# Mutating a nanobody against a Variovorax cyclophilin-like domain

The target, from a cyclophilin-like domain-containing protein of an unclassified Variovorax: MKIHLKLNGKVFAATLARNRTARELAAMLPLTITLHDLFRREKFGPLPRPISGKGTRTRAYEVGDLVCWGPGPDLSIFYRHDGQTISGGIHVIGKLDGGAEAFAAPGPLNLTLEWPTSDIARTAVATRSPRPVPSALPSSRESMPPV

The starting nanobody, 126 residues long: QVQLQESGGGLVQAGGSLRLSCAASGNISSINASGWYRQAPGKERELVASIDSDGDAEYADSVKGRFTISRDNAKNTVYLQMNSLKPEDTAVYYCAASKNPRNPYYLLRRPGDTYWGQGTQVTVSS

In silico complex, binder last:
């Protein structure tokens, strides 16, 4: 089952895992969330509500993994492997089909997760494909750390 | 309400060691994760090390193998053992703790749910 991740005007495909945690995320789409960097390995951001603690839970990750952090309602996307395991554990909910390196971009990222555009009923002879959503404007400033 | 008190900073020669302590007091029963940040002059505050309630630790690349975070639950104290110190480690070091969520990653991004110490200066001379 495929979803689209939209970042900086580009669209990335991801394949959702066949588990409860992935289905709970899918039920929240479309989502727009702000992602923040951690340890130069992942971008993470809050989900609007908790996801169940059921499903595949591990501390290991791979580049391109989409995960929910076990203790909290965060989505994370890994773009570099730093040789560590993830404290608190993770639920793997999917994997990017490619392009994980784009998530290494500095500063906060505005990410939209959505279902792929379905074919919309076409007018007679003129067939229109659904168009990608317009590019989101990137943030001009990174979030400040706390005092 | 939680208060954090750092200690153990100071001046040390390159190659030396320091041990920072962060004692927590107040309503600490809600604290599930702790970490150490540092801020060098002209730079943003960065996460150096974190430890969760199960004792699992994570480190920034720049300090792996040299720094060790640990916790003494009986004393409500988190430590940062800093070995093989380099001039690049010179910074004000801040202890931080989160009451929710339990993942130390939130220490960076959720200031309203994060408690901070006042900071302790670490200066590493060449």
């Amino acid at each position: 089952m495929k979803i689209h991740l939209k970042l900086n005007g580009k669209v990335f495909a991801a394949t959702l895992a066949r588990n409860r945690t992935a289905r709970e995320l899918a039920a929240m789409l479309p989502l727009t969330i702000t992602l923040h960097d951690l340890f130069r390995r992942e971008k993470f951001g809050p989900l609007p509500r908790p996801i169940s603690g059921k499903g595949t839970r591990t501390r290991a990750y791979e580049v391109g993994d989409l995960v929910c952090w076990g203790p909290g309602p965060d989505l994370s996307i890994f773009y570099r492997h730093d040789g560590q395991t993830i404290s608190g554990g993770i639920h793997v909910i999917g994997k990017l089909d490619g392009g994980a390196e784009a998530f290494a971009a500095p500063g906060p990222l505005n990410l939209t997760l959505e279902w792929p555009t379905s074919d919309i009923a076409r007018t007679a002879v003129a067939t229109r494909s659904p168009r990608p959503v317009p590019s989101a404007l990137p943030s001009s400033r990174e979030s400040m750390p706390p005092v | 309400q939680v208060q954090l008190q750092e200690s153990g900073g100071g001046l040390v020669q390159a190659g030396g060691s320091l041990r920072l302590s962060c004692a927590a007091s107040g309503n600490i029963s809600s604290i599930n994760a702790s970490g150490w940040y540092r801020q060098a002059p002209g730079k943003e505050r960065e996460l150096v090390a974190s430890i969760d309630s199960d004792g699992d630790a994570e480190y920034a690349d720049s300090v792996k193998g040299r720094f060790t975070i640990s916790r003494d639950n009986a004393k409500n104290t988190v430590y940062l053992q800093m070995n093989s110190l380099k001039p690049e480690d010179t910074a004000v070091y801040y202890c931080a703790a989160s009451k929710n969520p339990r993942n130390p990653y939130y220490l960076l991004r959720r200031p309203g749910d994060t408690y901070w110490g006042q900071g302790t200066q670490v200066t590493v001379s060449s």

The target's site includes strands bearing His36, Leu38, Arg41, Glu42, Phe44, Trp69 and Asp74, and loops bearing Phe39, Arg59, Arg80 and Ser87. The nanobody initially meets it through CDR2, CDR3 and framework residues. Numbering is sequential along each chain, with no antibody scheme.

Every structure and binding outcome here is computed, not measured. Each step mutates the reference, meaning the best nanobody so far.

## Step 1: Tyr59→Val, Asn103→Ser, Pro104→Asp, Tyr106→Ile

Is this set an upgrade over the starting design? No, it is a large predicted downgrade.

In the reference, CDR2's Tyr59 makes a backbone hydrogen bond to target Gln84. CDR3's Asn103 rests against target Trp69, which Pro104 and Tyr106 graze. The variant has no reliable placement, so its contacts cannot single out a cause.

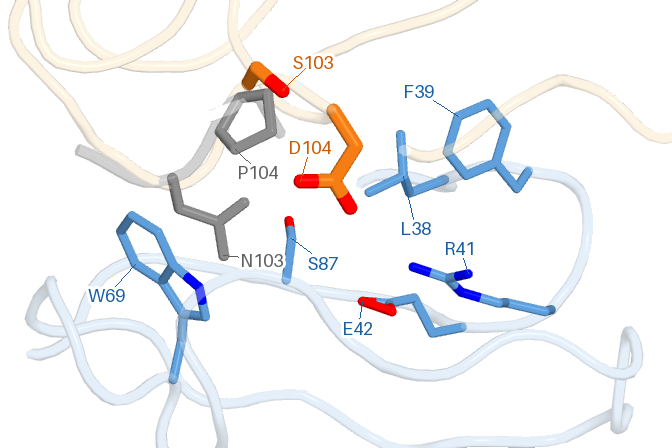
Pro104→Asp and Asn103→Ser, laid onto the earlier pose near target Leu38 and Trp69, with old side chains gray, new ones orange and target residues blue. In every panel, a dashed line is a polar contact in that particular model; the description keeps to bonds found in a majority of the models.

## Step 2: Pro104→Val, Tyr105→Arg

Do these CDR3 mutations leave binding unchanged? No, predicted binding goes up.

Tyr105 lies against target Leu38 and Glu42. Arginine keeps Leu38, adds Trp69 and forms a salt bridge with Glu42, plausibly outweighing repulsion from target Arg41. Val104 makes no lasting contact. The pose shifts, and nanobody Arg102 replaces Arg110 in pairing with target Asp74. Both mutations enter the reference.

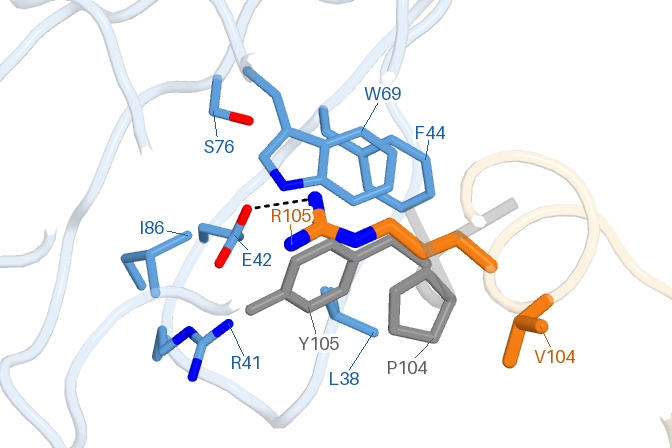
Tyr105→Arg and Pro104→Val, with target Leu38, Arg41, Glu42 and Trp69.

## Step 3: Glu58→Ile, Arg102→Ala

What happens to binding with this pair? It is predicted to get much weaker.

CDR2's Glu58 touches target Phe39, pairs with Arg41 and hydrogen-bonds to the Ser87 backbone. CDR3's Arg102 pairs with target Asp74. Neither replacement can form a salt bridge, which may be why no dependable pose emerges.

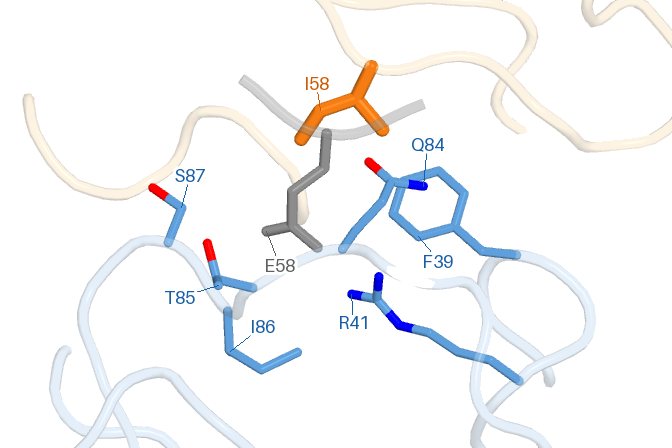
Glu58→Ile, with target Phe39, Arg41 and Ser87.

## Step 4: Arg105→Val, Leu108→Phe

This variant and the reference bind about equally: true or false? False; the variant is predicted to bind far worse.

Val105 retains target Leu38 but gives up Trp69 and the Glu42 salt bridge. Phe108 reaches target Phe44, where leucine has no stable contact, and the pose moves. That gain apparently cannot repay the loss of arginine, though the bulky ring might itself fit poorly.

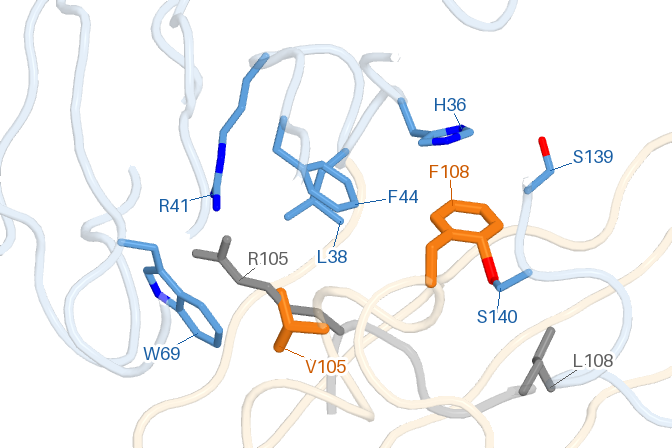
Arg105→Val and Leu108→Phe, with target Leu38, Phe44 and Trp69.

## Step 5: Ile28→Val, Ser98→Ile, Pro101→Gly, Leu108→Val

Are these mutations an upgrade over the reference? Yes, a large predicted upgrade.

Val108 settles against target Phe44, a nonpolar contact that leucine lacks. Gly101 drops proline's contact with target Pro71, while positions 28 (CDR1) and 98 (CDR3) stay off the interface. In the shifted pose, nanobody Val104 meets target Leu38 and Arg105 reaches Asp74, whose bridge to Arg102 is lost. CDR3 may be seating better, but no mutation is isolated. All four are carried forward.

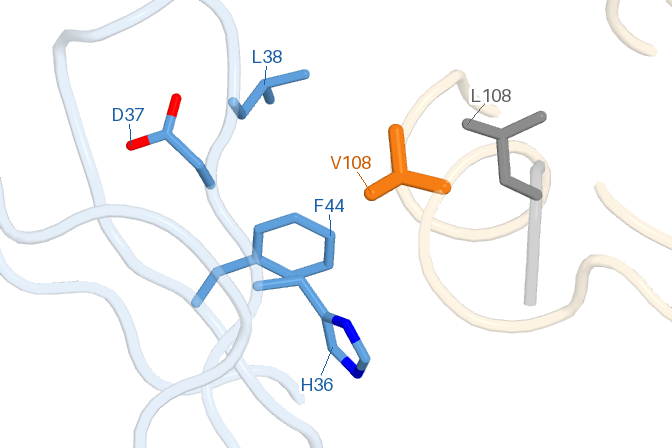
Leu108→Val, with the old binder laid onto the new pose near target Leu38 and Phe44.

## Step 6: Asp52→Gln, Glu58→Arg

Does this CDR2 pair leave binding unchanged? No, predicted binding falls sharply.

Both original acids hydrogen-bond to target Ser87, and Glu58 also pairs with Arg41. Arginine would put like charges together there. No trustworthy pose is found, so repulsion remains an inference, though both variants lacking Glu58 fare badly.

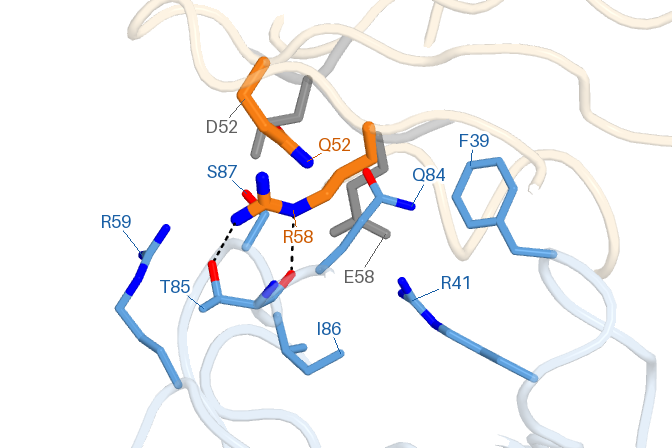
Glu58→Arg and Asp52→Gln, with target Arg41 and Ser87.

## Step 7: Asp56→Tyr, Asn103→Leu

What do these mutations do to binding? They weaken it greatly in the prediction.

In CDR2, Tyr56 merely leans on target Arg59, replacing a salt bridge, although nanobody Asp52 and Asp54 now pair with that arginine. Leu103 loses asparagine's hydrogen bond to target Ser87 and only brushes Trp69. CDR3 also lets go of target Leu38 at Val104 and His36 at Arg109, so the damage may extend beyond the charge pair.

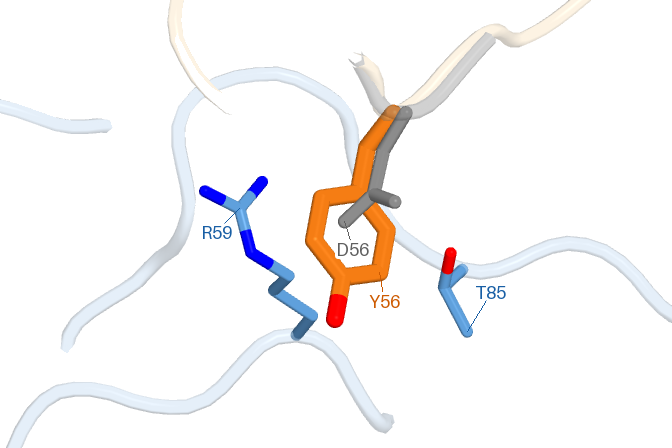
Asp56→Tyr, with the old binder laid onto the new pose near target Arg59 and Thr85.

## Step 8: Ala57→Ser, Tyr59→Phe, Val104→Asp, Arg109→Val

True or false: this variant binds about as well as the reference? False; its predicted binding is far worse.

Arg109 spans target His36, Phe44 and Pro46 and pairs with Asp74; valine has neither the reach nor the charge. Asp104 puts an acid where valine meets nonpolar target Leu38. The CDR2 changes near target Gln84 look milder, but without a credible pose the blame is uncertain.

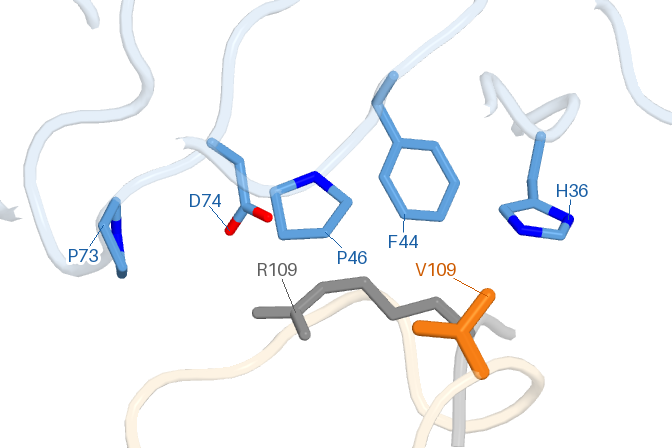
Arg109→Val, with target His36, Phe44, Pro46 and Asp74.

## Step 9: Tyr106→Leu, Arg109→Lys

Is this pair an upgrade? No, the prediction is a steep downgrade.

Lysine preserves the salt bridge to target Asp74 and contact with Phe44, but misses His36 and Pro46. Leu106 loses tyrosine's contact with target Trp69, and Val104 leaves Leu38. Arginine's broad, flat tip may matter beyond its charge.

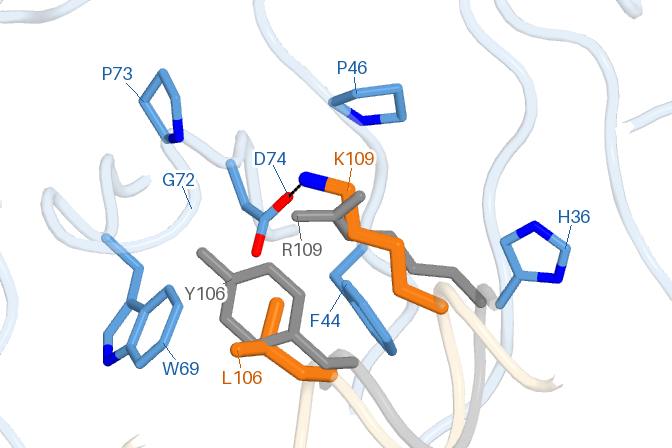
Arg109→Lys and Tyr106→Leu, with target His36, Phe44, Trp69 and Asp74.

## Step 10: Ser50→Gly, Asp56→Ala

Is binding unchanged by these CDR2 mutations? No, computed binding drops a long way.

Ala56 touches target Ser87 instead of pairing with Arg59, and Gly50 loses serine's faint contact with target Phe39. CDR3 exchanges some contacts too. The missing salt bridge is a likely contributor.

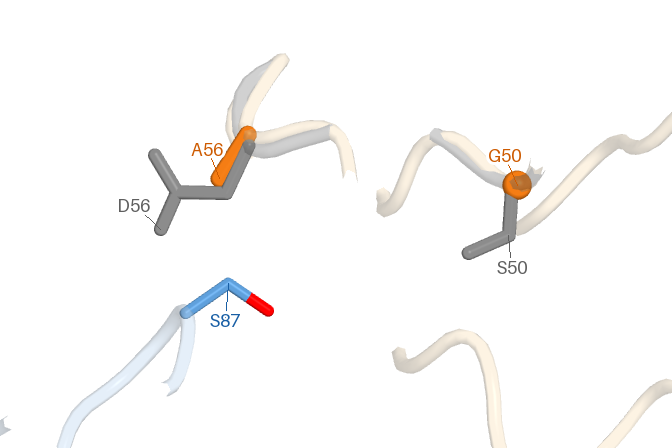
Asp56→Ala and Ser50→Gly, with the old binder laid onto the new pose near target Ser87.

## Step 11: Arg105→Tyr, Val108→Ala

What happens if we go with this pair? Modelled binding gets much weaker.

Arg105 covers target Leu38, Phe44, Trp69 and Asp74 and pairs with Glu42; tyrosine keeps only Leu38. Alanine seems too short for target Phe44, and nanobody Arg109 slips from His36 and Pro46. The result fits step 2's apparent preference for arginine.

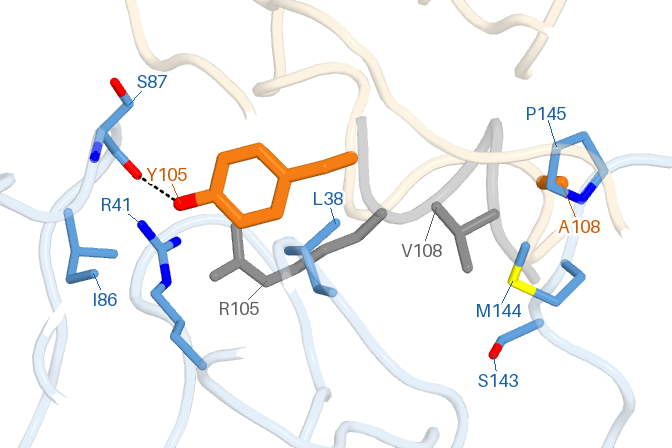
Arg105→Tyr and Val108→Ala, with target Leu38 and Arg41.

## Step 12: Ser34→Thr, Ile98→Ser, Gly101→Pro, Arg102→Tyr

This variant roughly matches the reference: true or false? False; it is predicted to bind worse.

None of these positions holds a steady contact in the reference. Tyr102 gains target Trp69, Pro71, Gly72 and Pro73, while nanobody Tyr106 loses Trp69. These contacts do not explain the decline. Undoing two of step 5's mutations may alter CDR3's shape.

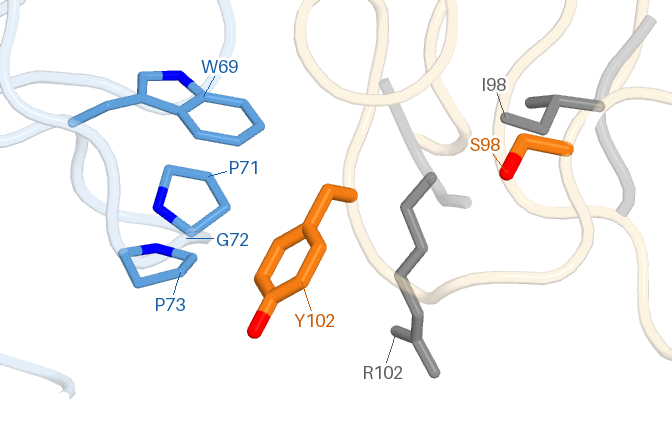
Arg102→Tyr and Ile98→Ser, with target Trp69, Pro71, Gly72 and Pro73.

## Step 13: Asp52→Ala, Asn103→Phe, Arg105→Asn, Tyr106→Arg

Does this set improve on the reference? No, it is a major predicted downgrade.

Ala52 and Phe103 forfeit hydrogen bonds to target Ser87, and Arg106 leaves Trp69. Asn105 bonds to the target backbone at Asp37 and Phe39 but lacks the Glu42 salt bridge. As the pose changes, nanobody Val108 and Arg109 leave target Phe44, losses the new bonds evidently do not offset.

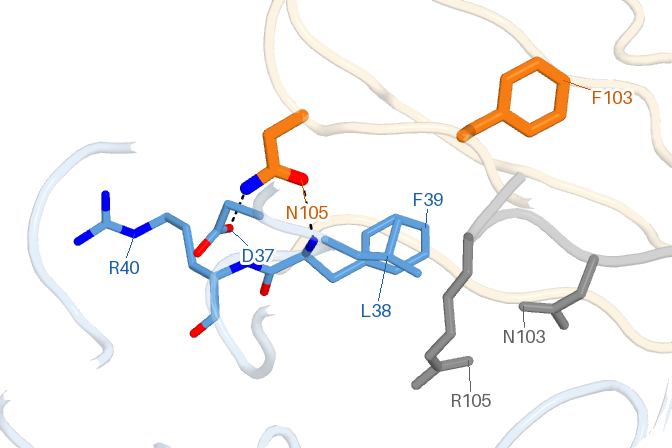
Arg105→Asn and Asn103→Phe, with the old binder laid onto the new pose near target Asp37, Leu38 and Phe39.

## Step 14: Asp56→Gly, Val108→Thr

Do these mutations leave binding as it is? No, it is expected to go down steeply.

Glycine removes the salt bridge to target Arg59. Threonine matches valine's shape but is more polar, and it loses target Phe44. New hydrogen bonds from nanobody Arg105 to target Ser76 and Tyr106 to Asp74 seem insufficient compensation.

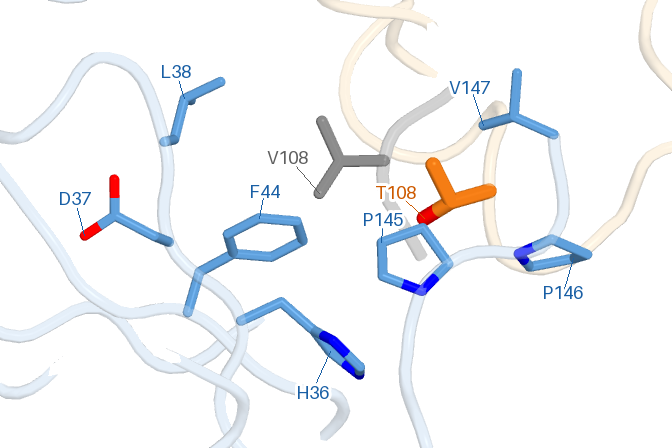
Val108→Thr, with target His36, Leu38 and Phe44.

## Step 15: Ala33→Ile, Lys99→Pro

What becomes of binding with this pair? It improves in the prediction.

Neither position 33 (CDR1) nor 99 (CDR3) holds the target before or after, and nanobody Tyr106 loses target Trp69, so contacts do not explain the gain. Proline might stiffen CDR3, or isoleucine support it. Both mutations are kept.

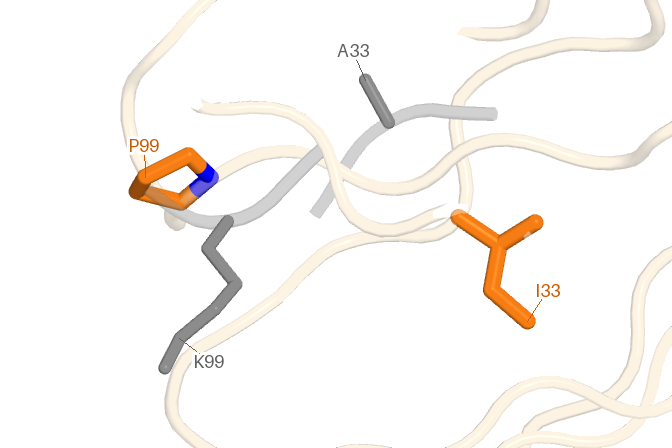
Lys99→Pro and Ala33→Ile, with no target residue close enough to be drawn.

## What the target wants

The best design combines steps 2, 5 and 15. It has a confidently modelled interface and is predicted to bind far better than the start.

Its sequence: QVQLQESGGGLVQAGGSLRLSCAASGNVSSINISGWYRQAPGKERELVASIDSDGDAEYADSVKGRFTISRDNAKNTVYLQMNSLKPEDTAVYYCAAIPNGRNVRYLVRRPGDTYWGQGTQVTVSS

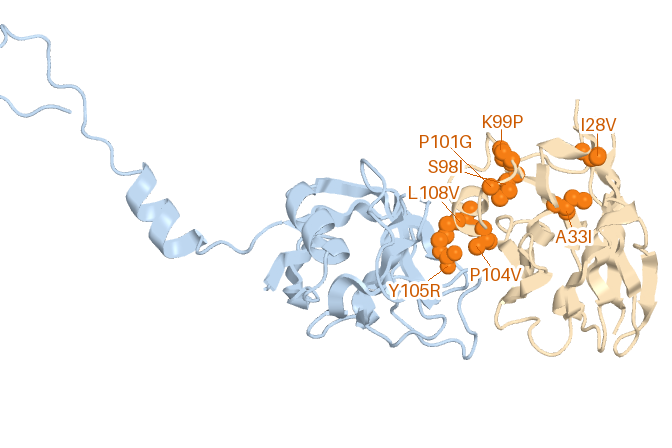
The final complex, with the target pale blue, the binder pale orange and side chains that differ from the start as orange spheres.

Because mutations always come in groups, individual preferences are inferences. The predictions favor acids facing the target's arginines: nanobody Asp56 for Arg59, and Glu58 for Arg41 and hydrogen bonds to Ser87. Unmutated framework residues add support, with Leu47 and Ala60 against target Phe39 and Asp61 paired with Arg80.

In CDR3 they favor arginines at 105 and 109, which pair with target Glu42 and Asp74 respectively while lying across the Phe44 surface. Compact nonpolar valines at 104 and 108 suit target Leu38 and Phe44. Away from the interface, Ile33, Ile98, Pro99 and Gly101 accompany predicted gains, perhaps by shaping the loop.

The predictions discourage removing the acids at 56 and 58, replacing either arginine (even with lysine at 109), putting an acid at 104, and making 108 smaller, bulkier or polar.